Researcher: The target is a glutaredoxin-like protein from Methanothrix, and the site spans a strand and nearby helices and loops. The binder is an antibody Fv, numbered sequentially along each chain.

Target: MVYRVYSTKSCPKCEQLKAALVKAGIAFENIDMGTPEALTELRINGVFTLSAPVLQEEDNFYTLEDLFSGDNLRDLAGILKG

Starting binder: VH: QVQLQESGPGLVKPSETLSLTCTVSGFSVSGHDVHWVRQAPGKGLEWLGVIRPFGRTYYNTPFTSRLTISVDTSKNQFSLKLSSVTAADTAVYYCARGTGPTITHWGQGTLVTVSS VL: EIVLTQSPDFQSVTPKEKVTITCRASQSVIIVAHWYQQKPDQSPKLLIKHTSERLSGIPSRFSGSGSGTDFTLTINSLEAEDAATYYCQQKYNKYATFGQGTKLEIK

Modeller: All structures and binding outcomes here come from calculation, and none is measured. Residues marked heavy or light belong to the binder.

Researcher: What happens with isoleucine in place of heavy Phe54, valine in place of heavy Thr99 and isoleucine in place of light Val32?

Modeller: Computed binding goes down sharply. Originally, heavy Phe54 rests against target Arg74, Leu76 and Ile79, heavy Thr99 against target Asp59 and Asn60, and light Val32 against target Ile44. The mutant cannot be placed reliably, so the cause is unclear.

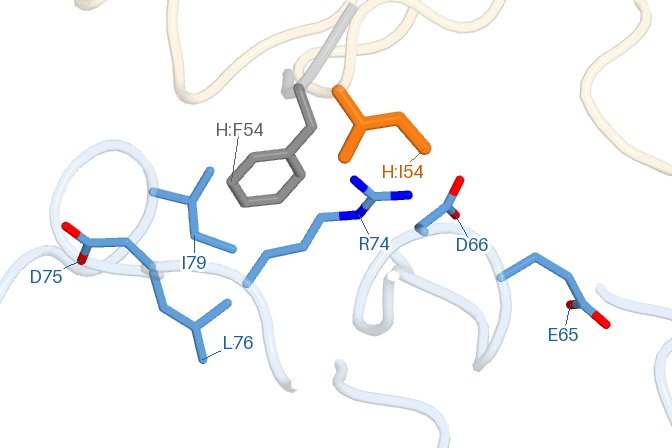
Isoleucine in place of heavy Phe54, overlaid on the earlier pose near target Arg74, Leu76 and Ile79, with the old side chain gray, the new orange and target residues blue. Dashes in these pictures mark polar contacts in a single prediction; some don't hold up in repeat predictions, and the text doesn't count them.

Researcher: And leucine in place of heavy Asp33, with glutamate in place of light Lys49?

Modeller: This ranks far worse, with no dependable pose. Heavy Asp33 only grazes target Asn60, but light Lys49 forms a salt bridge with target Asp59. Reversing that charge plausibly creates repulsion, though neither mutation is isolated.

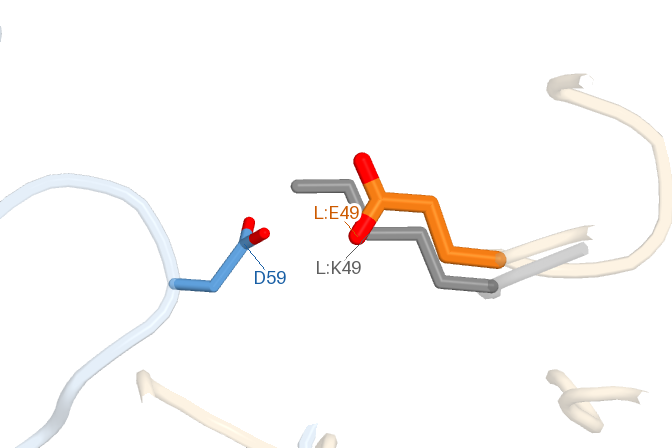
Glutamate in place of light Lys49, overlaid on the earlier pose beside target Asp59.

Researcher: What about tyrosine in place of heavy Arg52, and aspartate in place of both light His50 and light Asn93?

Modeller: The calculation strongly disfavors it and leaves its pose uncertain. Heavy Arg52 hydrogen-bonds to target Asn60 and the Phe61 backbone, and pairs with Asp66 through a charge tyrosine lacks. Light His50 lies against target Asp59, where another acid may be unwelcome.

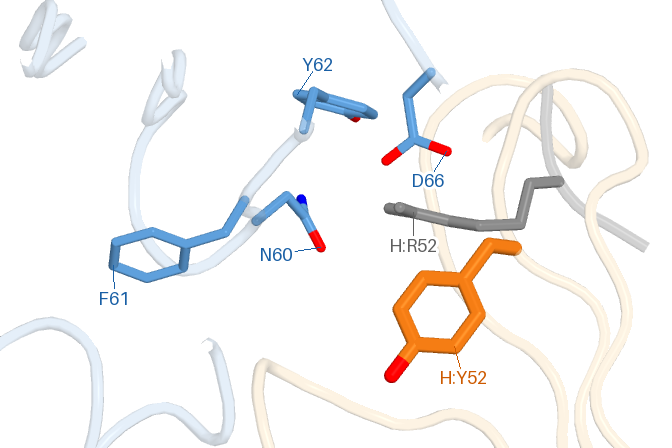
Tyrosine in place of heavy Arg52, with target Asn60, Phe61, Tyr62 and Asp66.

Researcher: Suppose tyrosine in place of heavy Arg52 comes with aspartate in place of heavy His32?

Modeller: The ranking is about level, but the binder sits differently. Heavy Tyr52 now meets target Asn45 and Gly46, while heavy position 32 loses a faint contact with target Lys81. This says little about tyrosine in the original pose, and the start remains the baseline.

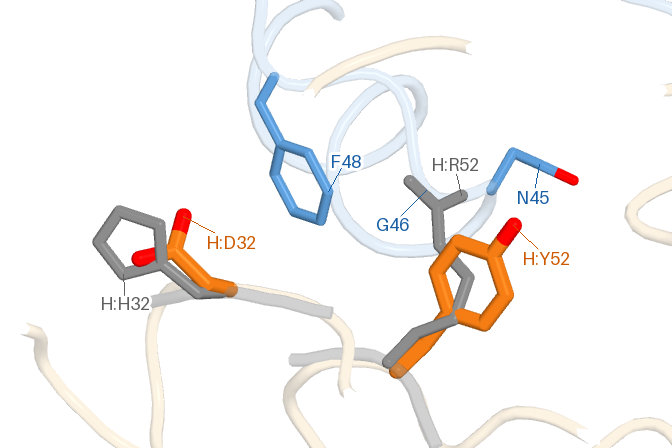
Tyrosine in place of heavy Arg52 and aspartate in place of heavy His32, with the old binder overlaid on the new pose near target Asn45, Gly46 and Phe48.

Researcher: How about tyrosine in place of both heavy His32 and heavy Asp33, plus histidine in place of heavy Phe54?

Modeller: It ranks far worse. Polar histidine may suit target Leu76 and Ile79 less than phenylalanine does, but there is no trustworthy structure to separate that from the added tyrosines.

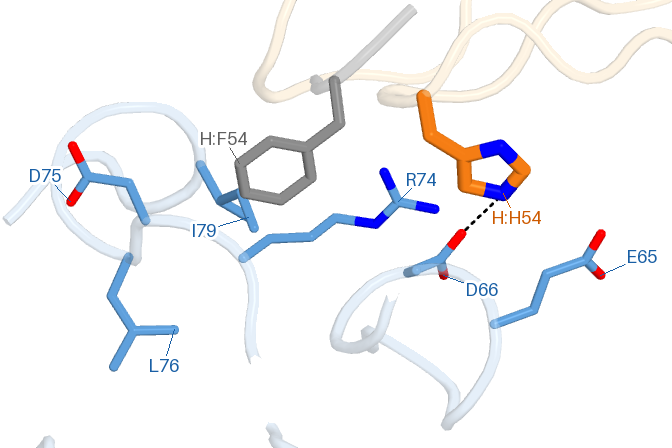
Histidine in place of heavy Phe54, near target Arg74, Leu76 and Ile79.

Researcher: And phenylalanine in place of light Val32 alone?

Modeller: That is predicted to destabilize the complex greatly. Valine fits against target Ile44, and a large ring may lack room there, although the mutant's placement is unresolved.

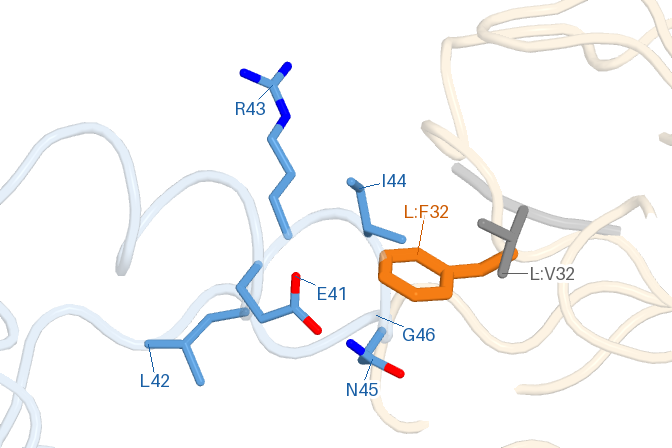
Phenylalanine in place of light Val32, overlaid on the earlier pose around target Ile44.

Researcher: What of tyrosine in place of heavy Pro53, with leucine in place of light Val32?

Modeller: Computed binding goes down. Heavy Pro53 nestles against target Tyr62 and Ile79. Both replacements add bulk at existing contacts, so crowding is possible, but no reliable pose confirms it.

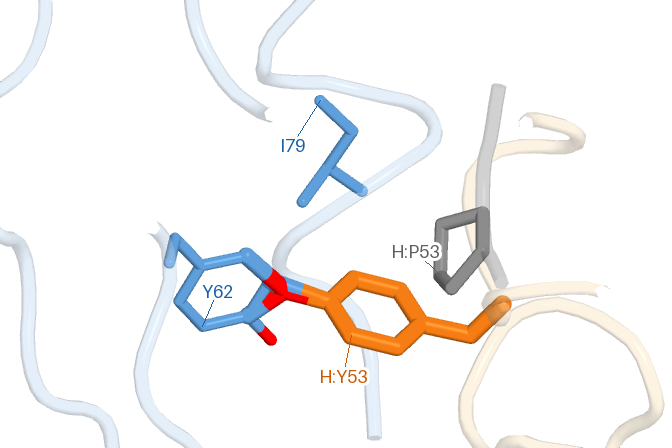
Tyrosine in place of heavy Pro53, with target Tyr62 and Ile79.

Researcher: And tyrosine in place of heavy Arg52, with asparagine in place of light Val32?

Modeller: This design is heavily disfavored by the calculation, and its position is uncertain. Losing the charge that meets target Asp66 could matter, as could offering target Ile44 a polar neighbor.

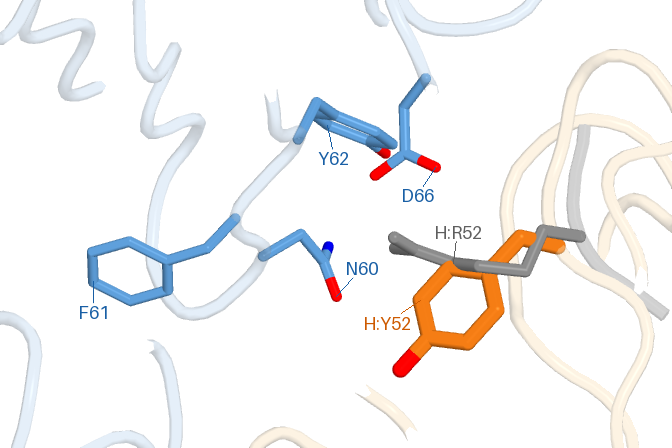
Tyrosine in place of heavy Arg52, beside target Asn60, Phe61, Tyr62 and Asp66.

Researcher: What about phenylalanine in place of light Ile31 and aspartate in place of light Asn93?

Modeller: Computed binding goes up, making this the baseline. Both old residues only brush the target. Light Phe31 now lies against target Arg43 and Ile44, probably helped by its broad ring, and the light Asp93 backbone hydrogen-bonds to that of target Gly46. Elsewhere, heavy Gly31 gains a backbone bond to target Tyr62, while heavy Arg52 loses its bond to target Asn60. Neither mutation can take sole credit.

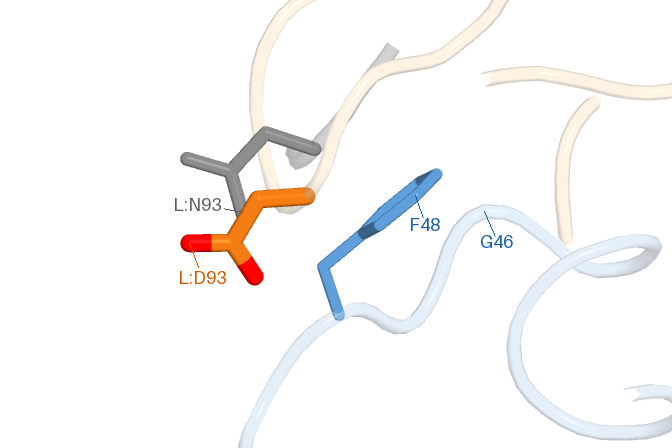
Aspartate in place of light Asn93, with target Gly46 and Phe48.

Researcher: And tyrosine in place of heavy Gly31 alone?

Modeller: It ranks far better and is carried forward. The backbone bond to target Tyr62 survives, while the new side chain covers target Gly78 and Ile79 and hydrogen-bonds to the backbones of Asp75 and Gly78. A ring tipped with a hydroxyl seems to supply both packing and polar contact where glycine cannot reach.

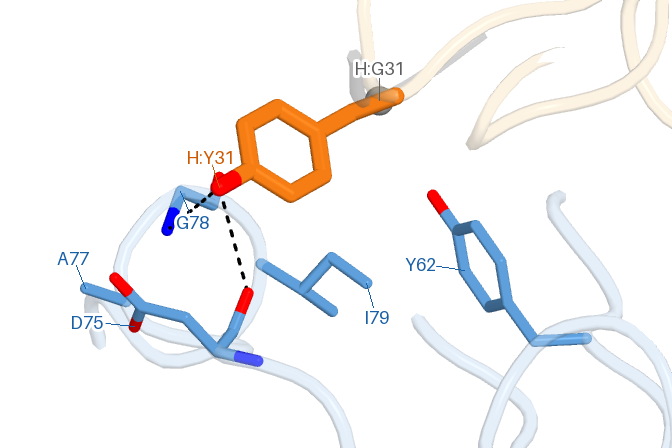
Tyrosine in place of heavy Gly31, with target Tyr62, Asp75, Gly78 and Ile79.

Researcher: How does serine in place of heavy Tyr31 fare, with alanine in place of heavy Pro101?

Modeller: The calculation disfavors it. Heavy Ser31 makes backbone bonds to target Asn60 and Tyr62 but gives up the loop around Gly78. Heavy Ala101 keeps contact with target Asn45 and adds a backbone bond, so the missing ring is the likelier cause.

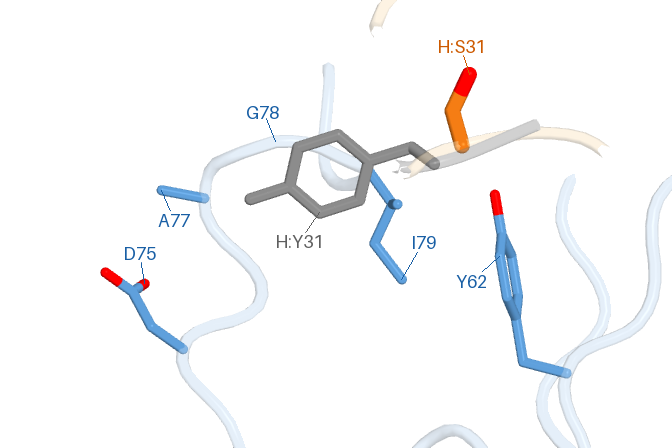
Serine in place of heavy Tyr31, with target Tyr62, Gly78 and Ile79.

Researcher: What about valine in place of heavy Pro53, alanine in place of heavy Pro101 and tyrosine in place of light Lys94?

Modeller: That ranks worse. Heavy Val53 adds contact with target Asp66, heavy Ala101 stays against target Asn45, and light Tyr94 bonds to target Thr63, though light Lys91 loses its packing against target Gly46. These contacts hardly explain the drop; removing prolines may loosen the loops.

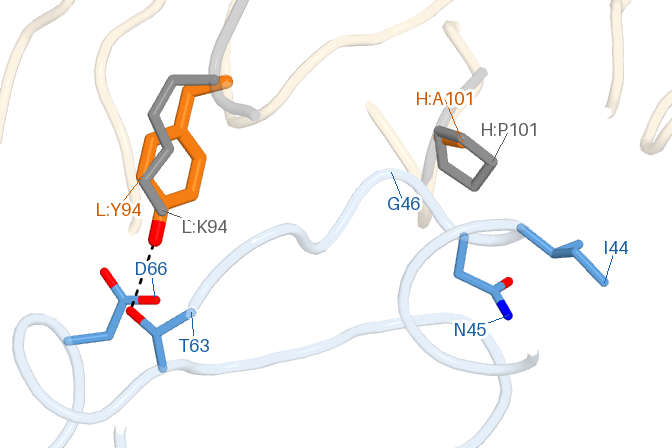
Alanine in place of heavy Pro101 and tyrosine in place of light Lys94, near target Asn45 and Thr63.

Researcher: And tyrosine in place of light Lys94, with alanine in place of heavy Asp33 and leucine in place of heavy Ile103?

Modeller: These are predicted to stabilize the complex, and all join the baseline. Where lysine skims target Thr63, tyrosine rests against it and hydrogen-bonds to it and Glu65. Light Asp93 gains bonds to the target Phe48 and Thr49 backbones, while heavy Tyr31 loses its bond to target Asp75. Neither mutated heavy position steadily touches the target, but indirect contributions remain possible.

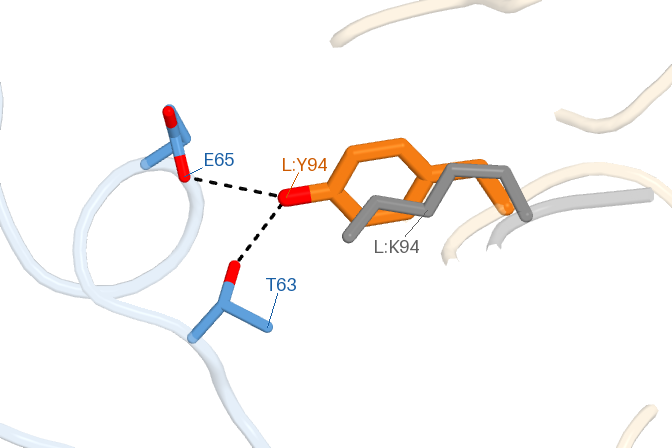
Tyrosine in place of light Lys94, with target Thr63 and Glu65.

Researcher: What follows from valine in place of heavy Pro53, asparagine in place of light Lys91 and threonine in place of light Tyr92?

Modeller: Computed binding goes down steeply. Heavy Val53 again reaches target Asp66, light Asn91 remains peripheral, and light Thr92 still meets target Phe48. However, light Ile30 leaves that ring, and heavy Tyr31 loses its backbone bond to target Tyr62, suggesting a disturbance across the interface.

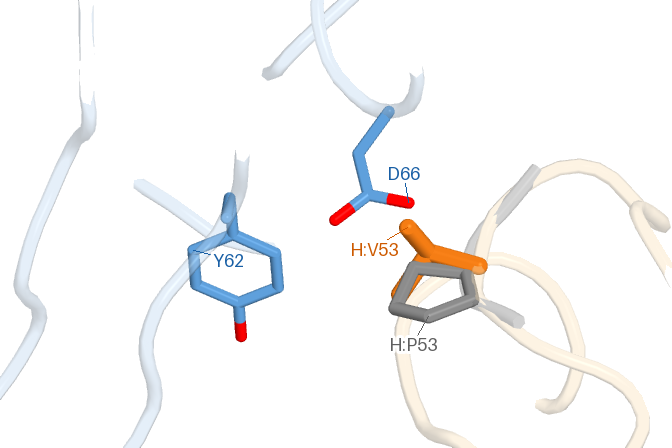
Valine in place of heavy Pro53, with target Tyr62 and Asp66.

Researcher: And glutamate in place of heavy Arg52, with isoleucine in place of light Asp93?

Modeller: The design ranks far worse. The salt bridge to target Asp66 gives way to neighboring negative charges. Light Ile93 still touches target Phe48 but lacks aspartate's hydrogen bonds to that loop, and light Tyr94 loses target Thr63 and Glu65. Either mutation could be costly.

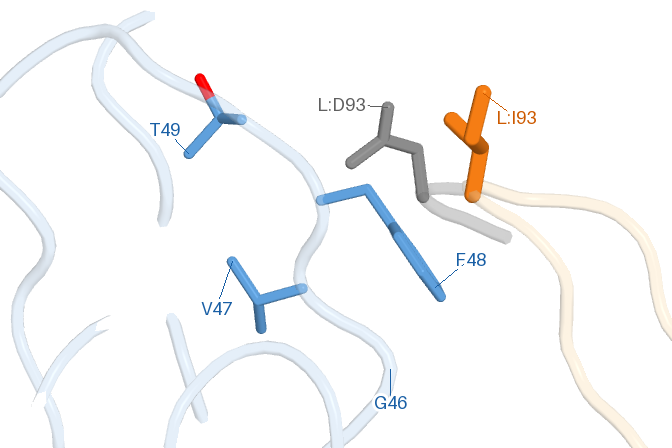
Isoleucine in place of light Asp93, with target Gly46, Phe48 and Thr49.

Researcher: What about arginine in place of heavy Tyr31?

Modeller: It is disfavored by the calculation. Arginine keeps contact with target Tyr62, Gly78 and Ile79 and adds a salt bridge to Glu57, but loses the hydrogen bond to the Gly78 backbone. The charge pair apparently cannot make up for tyrosine's ring and hydroxyl.

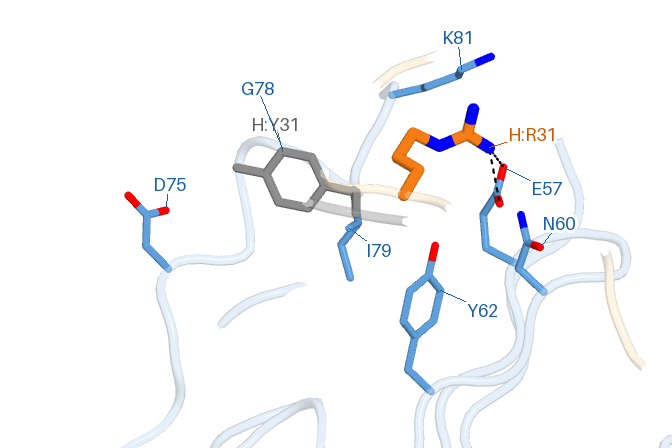
Arginine in place of heavy Tyr31, with target Glu57, Tyr62, Gly78 and Ile79.

Researcher: And histidine in place of heavy Arg56, tryptophan in place of light Val29 and phenylalanine in place of light Tyr92?

Modeller: Computed binding is essentially unchanged, so the baseline stays. Heavy His56 and light Trp29 make fuller contact with target Glu65 and Phe48, respectively, without net benefit. Light Phe92 still meets target Phe48, hinting that the hydroxyl is dispensable there.

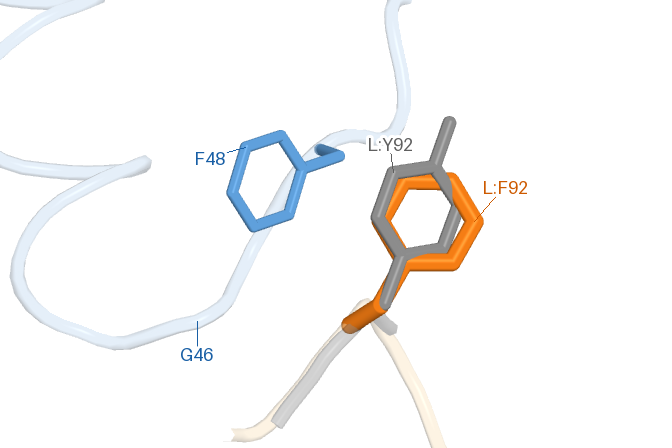
Phenylalanine in place of light Tyr92, with target Gly46 and Phe48.

Researcher: Which design ranks best overall?

Modeller: The one with heavy Tyr31, Ala33 and Leu103 and light Phe31, Asp93 and Tyr94. It ranks far better than the start, and its interface is confidently predicted.

Its sequence: VH: QVQLQESGPGLVKPSETLSLTCTVSGFSVSYHAVHWVRQAPGKGLEWLGVIRPFGRTYYNTPFTSRLTISVDTSKNQFSLKLSSVTAADTAVYYCARGTGPTLTHWGQGTLVTVSS VL: EIVLTQSPDFQSVTPKEKVTITCRASQSVIFVAHWYQQKPDQSPKLLIKHTSERLSGIPSRFSGSGSGTDFTLTINSLEAEDAATYYCQQKYDYYATFGQGTKLEIK

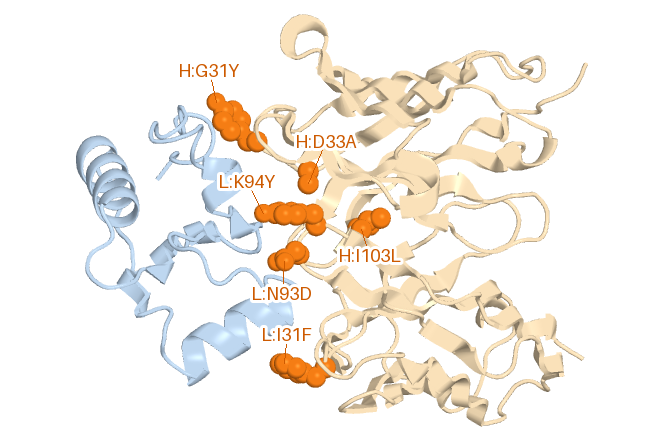
The final complex, with the target pale blue, the binder pale orange and side chains that differ from the start as orange spheres.

Researcher: What does this target want from a binder?

Modeller: The predictions most clearly favor tyrosine at heavy 31, reaching target Gly78 and Ile79. In combinations, they favor light Phe31 against target Arg43 and Ile44, light Asp93 bonding to the backbone around target Phe48, and light Tyr94 at target Thr63 and Glu65.

They also favor compact valine at light 32 beside target Ile44. Less directly, they support positive charges at heavy 52 and light 49 facing target Asp66 and Asp59, and aromatic rings at heavy 54 and light 92 against target Leu76 and Phe48. In this pose, they argue against acids facing those aspartates, a bulky ring at light 32 and, tentatively, replacing heavy Pro53 or Pro101.